Client: My target is a DUF559 domain-containing protein from Hyphomonadaceae, possibly just one domain of it, and my binder is a 78-residue minibinder.

Target sequence: MTRRPDIHLARNLRQDMNAPEHVAWKALRGLRKYGFPVRRQHPIGGYVADFVVMSAQLVIEIDGSVHGSDGARQADAERQAYLESQGWEVLRIAAGDAMSGDYVFSLVSGKLGL

Starting binder: MSAAEEIIRLLREAARTPSPRERARLFQRINRVQQRAGESIGEMAELTRKARAIQGARSPEAKRRALERAIEFVRRVQ

What is the site like?

Consultant: It takes in a target helix carrying Ala81, Tyr82, Glu84, Ser85 and Gln86, strand residues Gln57 and Glu89, loop residues including Phe36, Ala56 and Gly87, and Leu112 on another helix. None of these binders has been made or tested; structures and outcomes alike are computed.

Client: The starting binder has no reliable pose, so I can't assign it contacts. Does Thr48→Tyr, in its third helix, reduce binding?

Consultant: Yes, it is predicted to. The pose remains uncertain, so contacts offer no explanation.

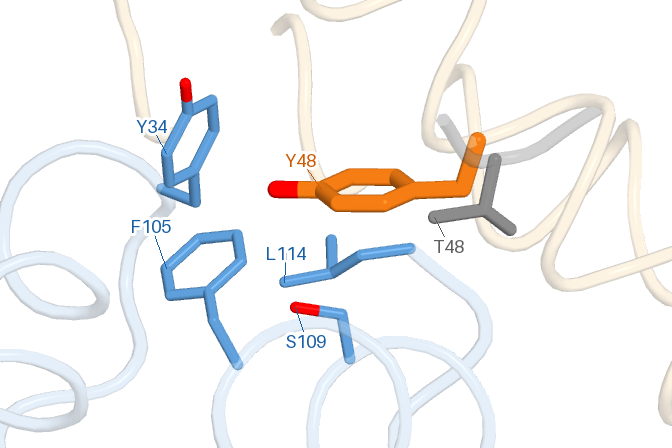
Thr48→Tyr near target Tyr34 and Phe105, with the old binder overlaid on the new pose; old side chains are gray, new ones orange and target residues blue. Dashes in these pictures mark polar contacts in a single prediction; the text counts only contacts that most of the models share.

Client: How does Met44→Ser, in the same helix and also without a known partner, alter recognition?

Consultant: Predicted recognition worsens. Trading a long, greasy side chain for a small polar one brings no settled pose.

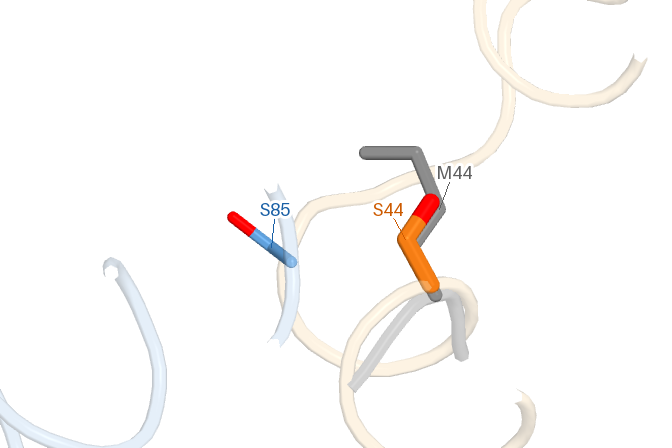
Met44→Ser beside target Ser85.

Client: Rate Ile41→Ala, another third-helix position with no assigned contact.

Consultant: Harmful, the prediction says. Alanine offers less hydrophobic surface, though without a dependable pose that reason is a guess.

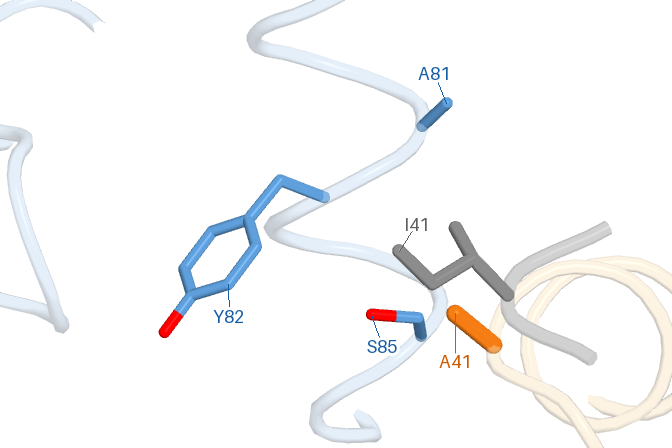
Ile41→Ala with target Ala81, Tyr82 and Ser85.

Client: Arg49, further along that helix, has no known partner either. Is Arg49→Glu predicted to be the better binder?

Consultant: No, predicted worse. The charge reverses, and the binder still finds no clear placement.

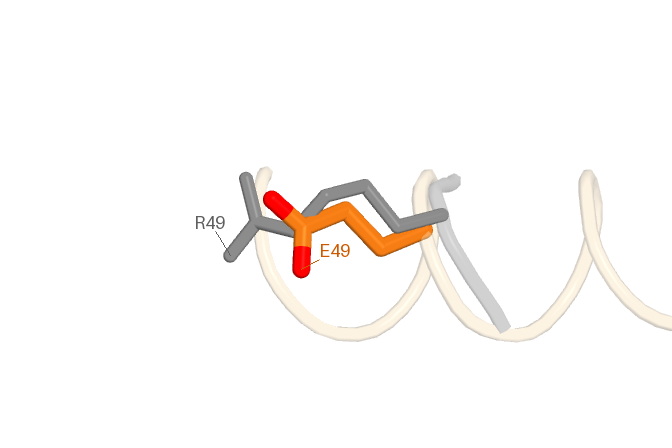
Arg49→Glu, with the old binder overlaid on the new pose and no target residue close enough to draw.

Client: Arg21→Tyr/Ala45→Ser alters unplaced residues in the second and third helices. Improvement or regression?

Consultant: A predicted regression. The pose stays unresolved, and neither change can be blamed individually.

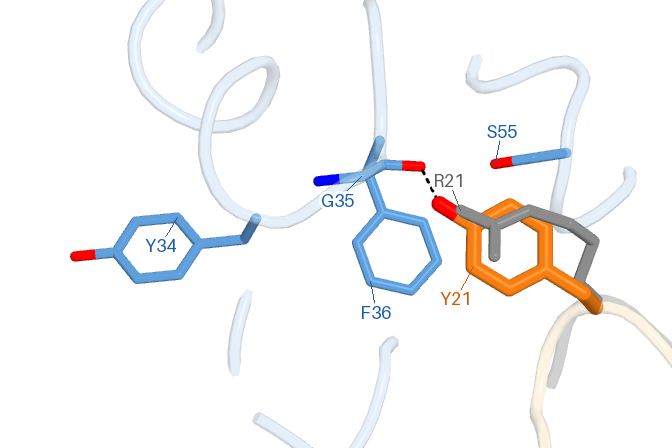
Arg21→Tyr with target Tyr34, Gly35, Phe36 and Ser55.

Client: Asn31, in the second helix, also lacks defined contacts. Does Asn31→Gln reduce binding?

Consultant: Yes, in the model. The amide reaches one carbon further, but no trustworthy interface emerges. The starting binder remains the best design so far.

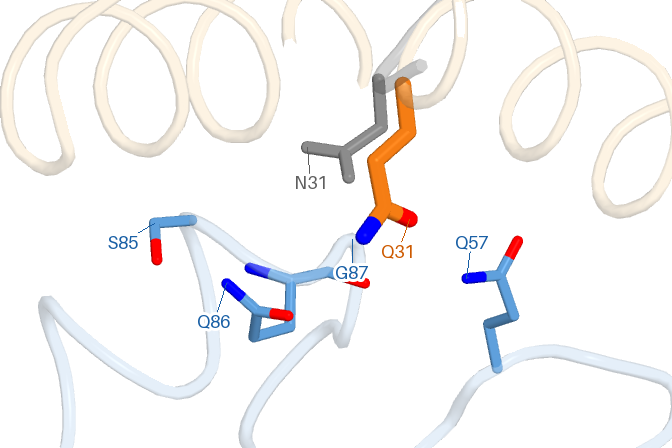
Asn31→Gln with target Gln57, Ser85, Gln86 and Gly87.

Client: How does Phe27→Gln, at another unplaced second-helix position, alter recognition?

Consultant: Predicted recognition improves greatly, and this becomes the best design so far. The binder now docks convincingly, with Gln27 against target Gly87. Glycine leaves its backbone exposed, and a flexible polar side chain probably suits that surface better than a bulky ring.

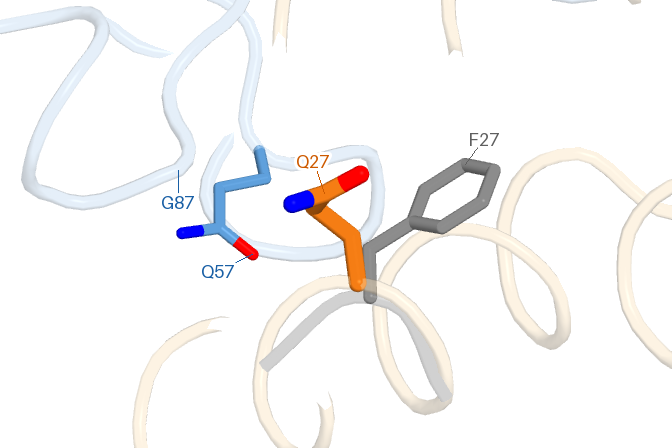
Phe27→Gln with target Gln57 and Gly87.

Client: Binder Glu39 lies in a loop, with no lasting target contact. Rate Glu39→Asn.

Consultant: Most likely neutral for predicted binding. Asparagine makes no consistent contact either, so the charge seems to matter little here. Glu39 stays.

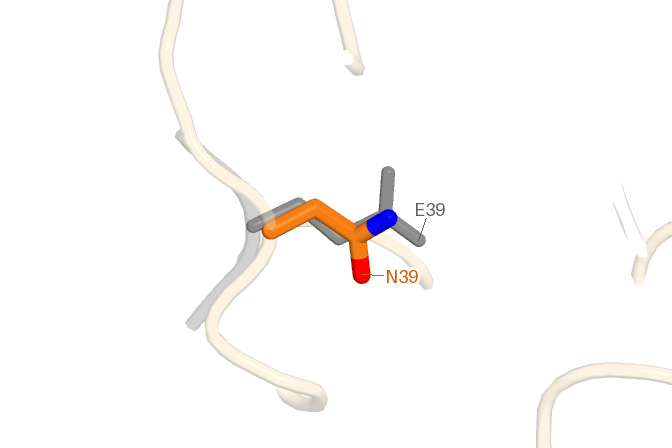
Glu39→Asn, with no target residue close enough to draw.

Client: In the second helix, Ala24 rests on target Ala56, while Asn31 hydrogen-bonds to the Ser85 backbone and touches Gln86. Is Ala24→Val/Asn31→His the better binder?

Consultant: No, predicted far worse, and the pose dissolves. Valine may crowd a close fit, or histidine may miss the backbone hydrogen bond; this round can't separate them.

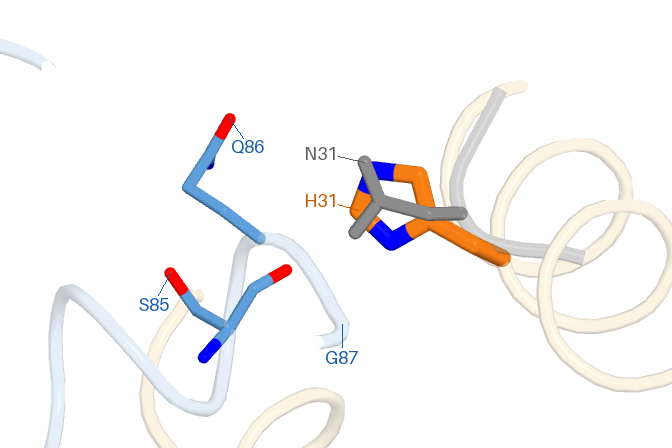
Asn31→His with target Ser85, Gln86 and Gly87.

Client: Glu13, in the binder's first helix, has no regular contact with the target. Is Glu13→Arg an improvement or a regression?

Consultant: A large predicted regression. Arginine doesn't engage the target either, so the contacts don't explain it. The reversal might disturb the binder's own charge balance.

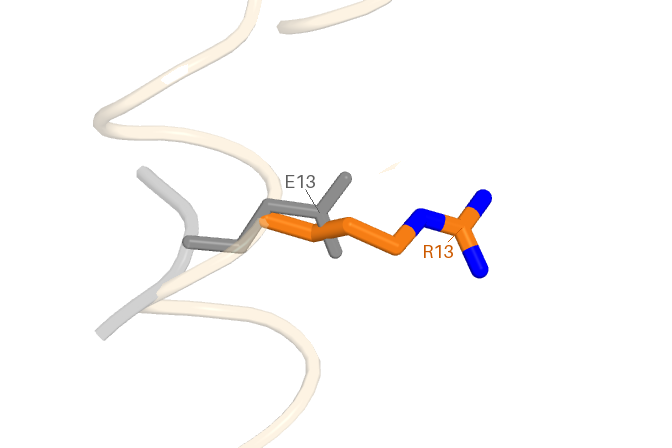
Glu13→Arg, with no target residue near enough to show.

Client: Binder Arg52, in the third helix, lies against target Glu89. Does Arg52→Ala reduce binding?

Consultant: Yes, sharply by prediction, and the docking becomes uncertain. Alanine presumably can't reach Glu89, and it removes a positive charge beside that acidic residue.

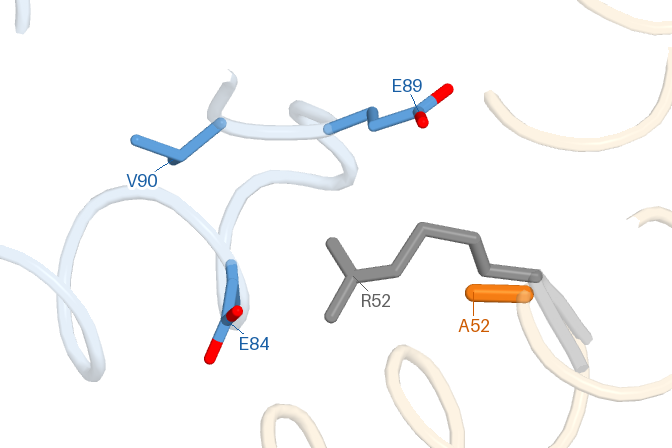
Arg52→Ala overlaid on the earlier design's pose, with target Glu84, Glu89 and Val90.

Client: Gln27 touches target Gly87, and binder Ala45 nestles against Ala81, Glu84 and Ser85. How does Gln27→Ser/Ala45→Ser alter recognition?

Consultant: Modelled recognition worsens greatly, with no reliable pose left. Serine may be too short at 27 or too polar for the snug spot at 45. Both variants containing Ser45 fare worse, but neither isolates it.

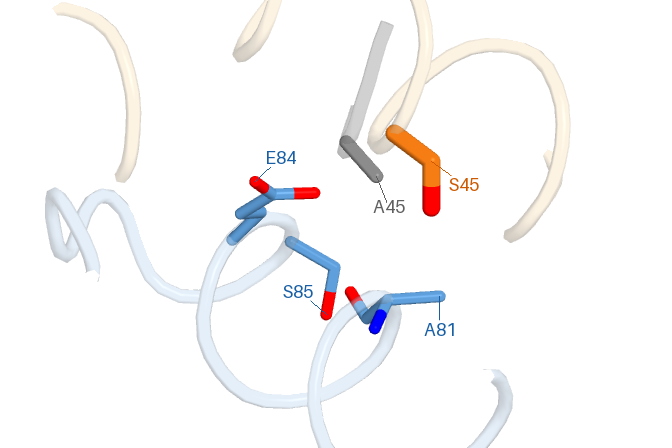
Ala45→Ser overlaid on the earlier design's pose, with target Ala81, Glu84 and Ser85.

Client: Binder Thr48 sits against target Glu84 and hydrogen-bonds to its backbone. Rate Thr48→Arg.

Consultant: Very harmful, as computed; the binder loses its placement. Arginine might seem a match for glutamate, but the hydrogen bond here is to backbone, which a short hydroxyl-bearing side chain probably reaches more neatly.

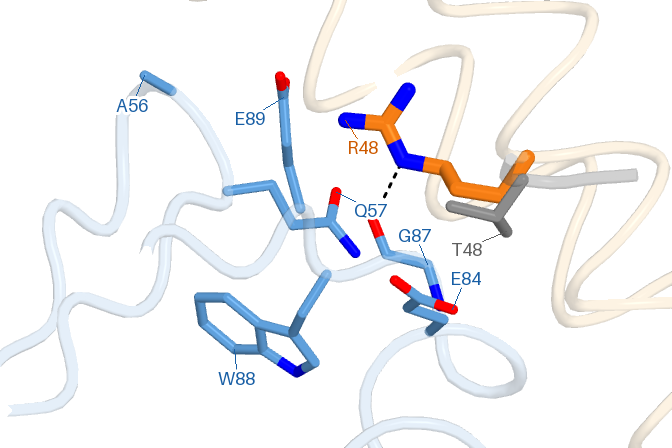
Thr48→Arg with target Gln57, Glu84, Gly87 and Glu89.

Client: In the third helix, Gly42 has no persistent contact and Met44 leans on target Ser85. Is Gly42→Glu/Met44→Lys the better binder?

Consultant: Yes, predicted better, and both changes join the best design so far. Lys44 still leans on Ser85, and Glu42 stays clear of the target. Replacing glycine may steady the helix, or lysine may suit a polar edge while keeping a long chain for packing. Neither gets sole credit.

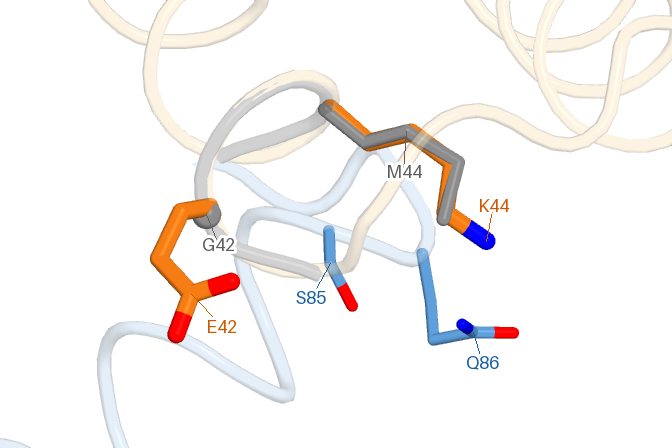
Gly42→Glu/Met44→Lys with target Ser85 and Gln86.

Client: Pro20, early in the second helix, contacts target Leu112. Is Pro20→Val an improvement or a regression?

Consultant: A predicted improvement, and it is carried forward. Val20 touches both Ala56 and Leu112, binder Ala24 gains contact with Gln57, and binder Arg52 is no longer near the like-charged target Lys111. Valine plausibly fills this hydrophobic patch better and lets the binder settle a little differently.

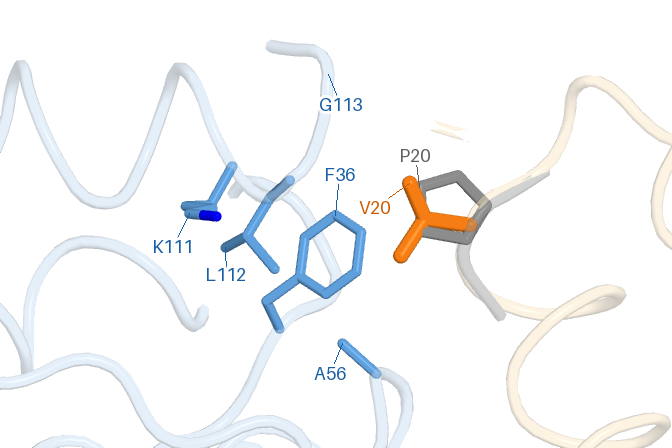
Pro20→Val with target Phe36, Ala56, Lys111 and Leu112.

Client: Lys44 touches target Ser85, and binder Arg49 lies against Glu84, forming a salt bridge. Does Lys44→Leu/Arg49→Phe reduce binding?

Consultant: Yes, the predicted loss is large, and no firm pose survives. Phenylalanine can't form the salt bridge, and two hydrophobic side chains probably suit this polar face poorly. Their separate shares are unknown.

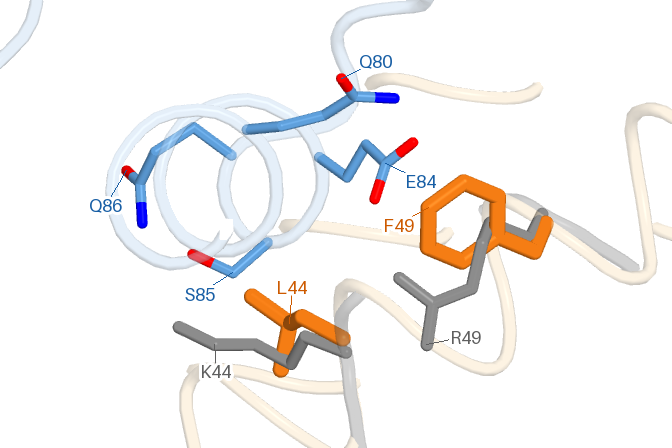
Lys44→Leu/Arg49→Phe overlaid on the earlier design's pose, with target Gln80, Glu84, Ser85 and Gln86.

Client: Thr48 now touches target Gly87 as well as Glu84, keeping its backbone hydrogen bond. How does Thr48→Asp alter recognition?

Consultant: Predicted recognition worsens greatly, and the pose is lost. Aspartate can't donate that hydrogen bond and brings negative charge near Glu84. With tyrosine and arginine also faring worse, threonine's compact size and hydroxyl together seem to matter.

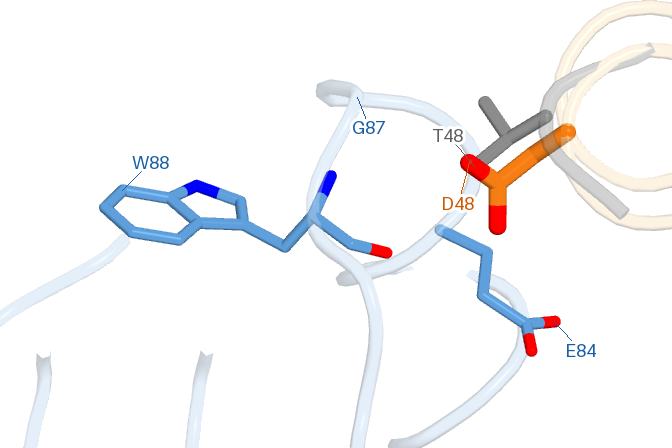
Thr48→Asp overlaid on the earlier design's pose, with target Glu84, Gly87 and Trp88.

Client: Arg49 pairs with target Glu84, and Arg52 rests on Glu89. Rate Arg49→Lys/Arg52→Val.

Consultant: Strongly harmful in the prediction, leaving the binder without a clear pose. Lysine keeps the charge at 49, while valine gives up reach and charge at 52, as alanine did. That could account for the loss, so lysine's own effect remains open.

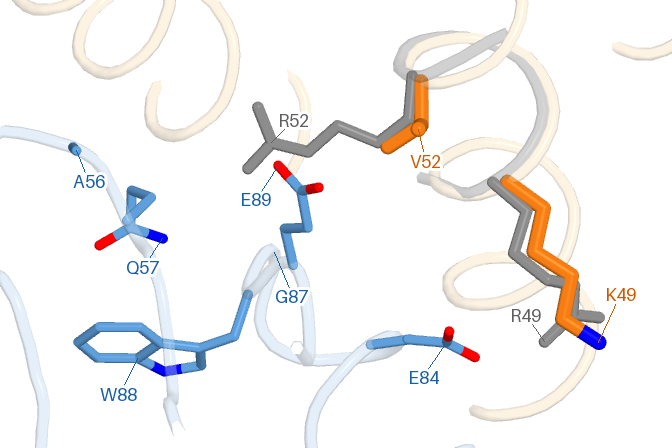
Arg49→Lys/Arg52→Val overlaid on the earlier design's pose, with target Gln57, Glu84 and Glu89.

Client: Binder Arg21 hydrogen-bonds to the target's Gly35 backbone and lies against Phe36 and Ser55. Is Arg21→Trp the better binder?

Consultant: No, predicted worse, so Arg21 stays. Tryptophan keeps only the Ser55 contact, and Ala24 loses Gln57. A rigid ring probably can't follow arginine's path to the loop backbone.

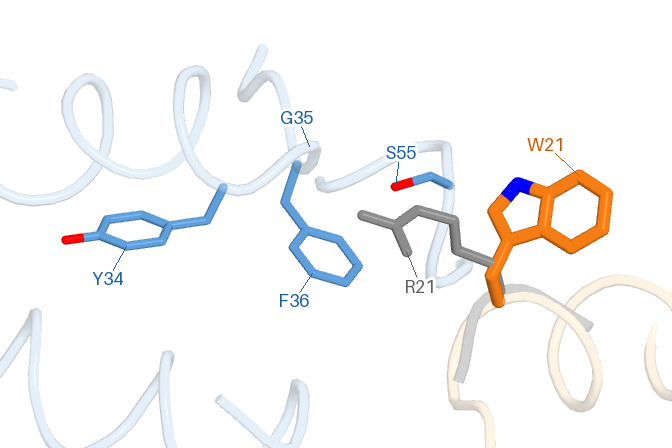
Arg21→Trp with target Tyr34, Gly35, Phe36 and Ser55.

Client: Which design comes out best overall?

Consultant: The one carrying Pro20→Val/Phe27→Gln/Gly42→Glu/Met44→Lys. It is predicted to bind far better than the start, with a well-defined interface.

Final binder: MSAAEEIIRLLREAARTPSVRERARLQQRINRVQQRAGESIEEKAELTRKARAIQGARSPEAKRRALERAIEFVRRVQ

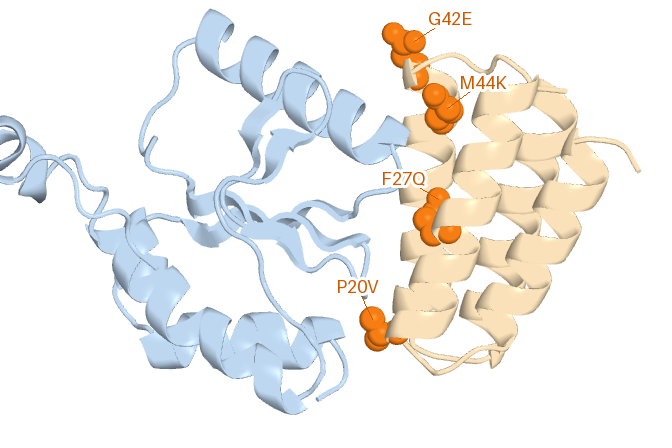
The final complex, with the target pale blue, the binder pale orange and side chains that differ from the start as orange spheres.

Client: So what does this target want from a binder?

Consultant: The predictions favor two helices, each with its own chemistry. On the binder's second helix, they favor hydrophobic Val20 against target Ala56 and Leu112, Arg21 reaching the Gly35 backbone, and Gln27 over Gly87, the change that first gives a reliable pose. Small Ala24 fits against Ala56 and Gln57, and Asn31 bonds to the Ser85 backbone. Gln28 hydrogen-bonds to Gln57, though it is never varied.

On the third helix, they favor Ile41 against target Tyr82 and Ser85, a long side chain such as Lys44 on Ser85, small Ala45 against the target helix, and Thr48 bonding to the Glu84 backbone. Arg49 and Arg52 supply long, positive side chains facing Glu84 and Glu89. The evidence at 24, 42 and 45 comes only from paired changes.

The predictions argue against aromatic rings at 21 and 27, bulk or charge at 48, shortening 52, and giving up the positive charge at 49. They also disfavor arginine at 13, even though it makes no steady contact with the target.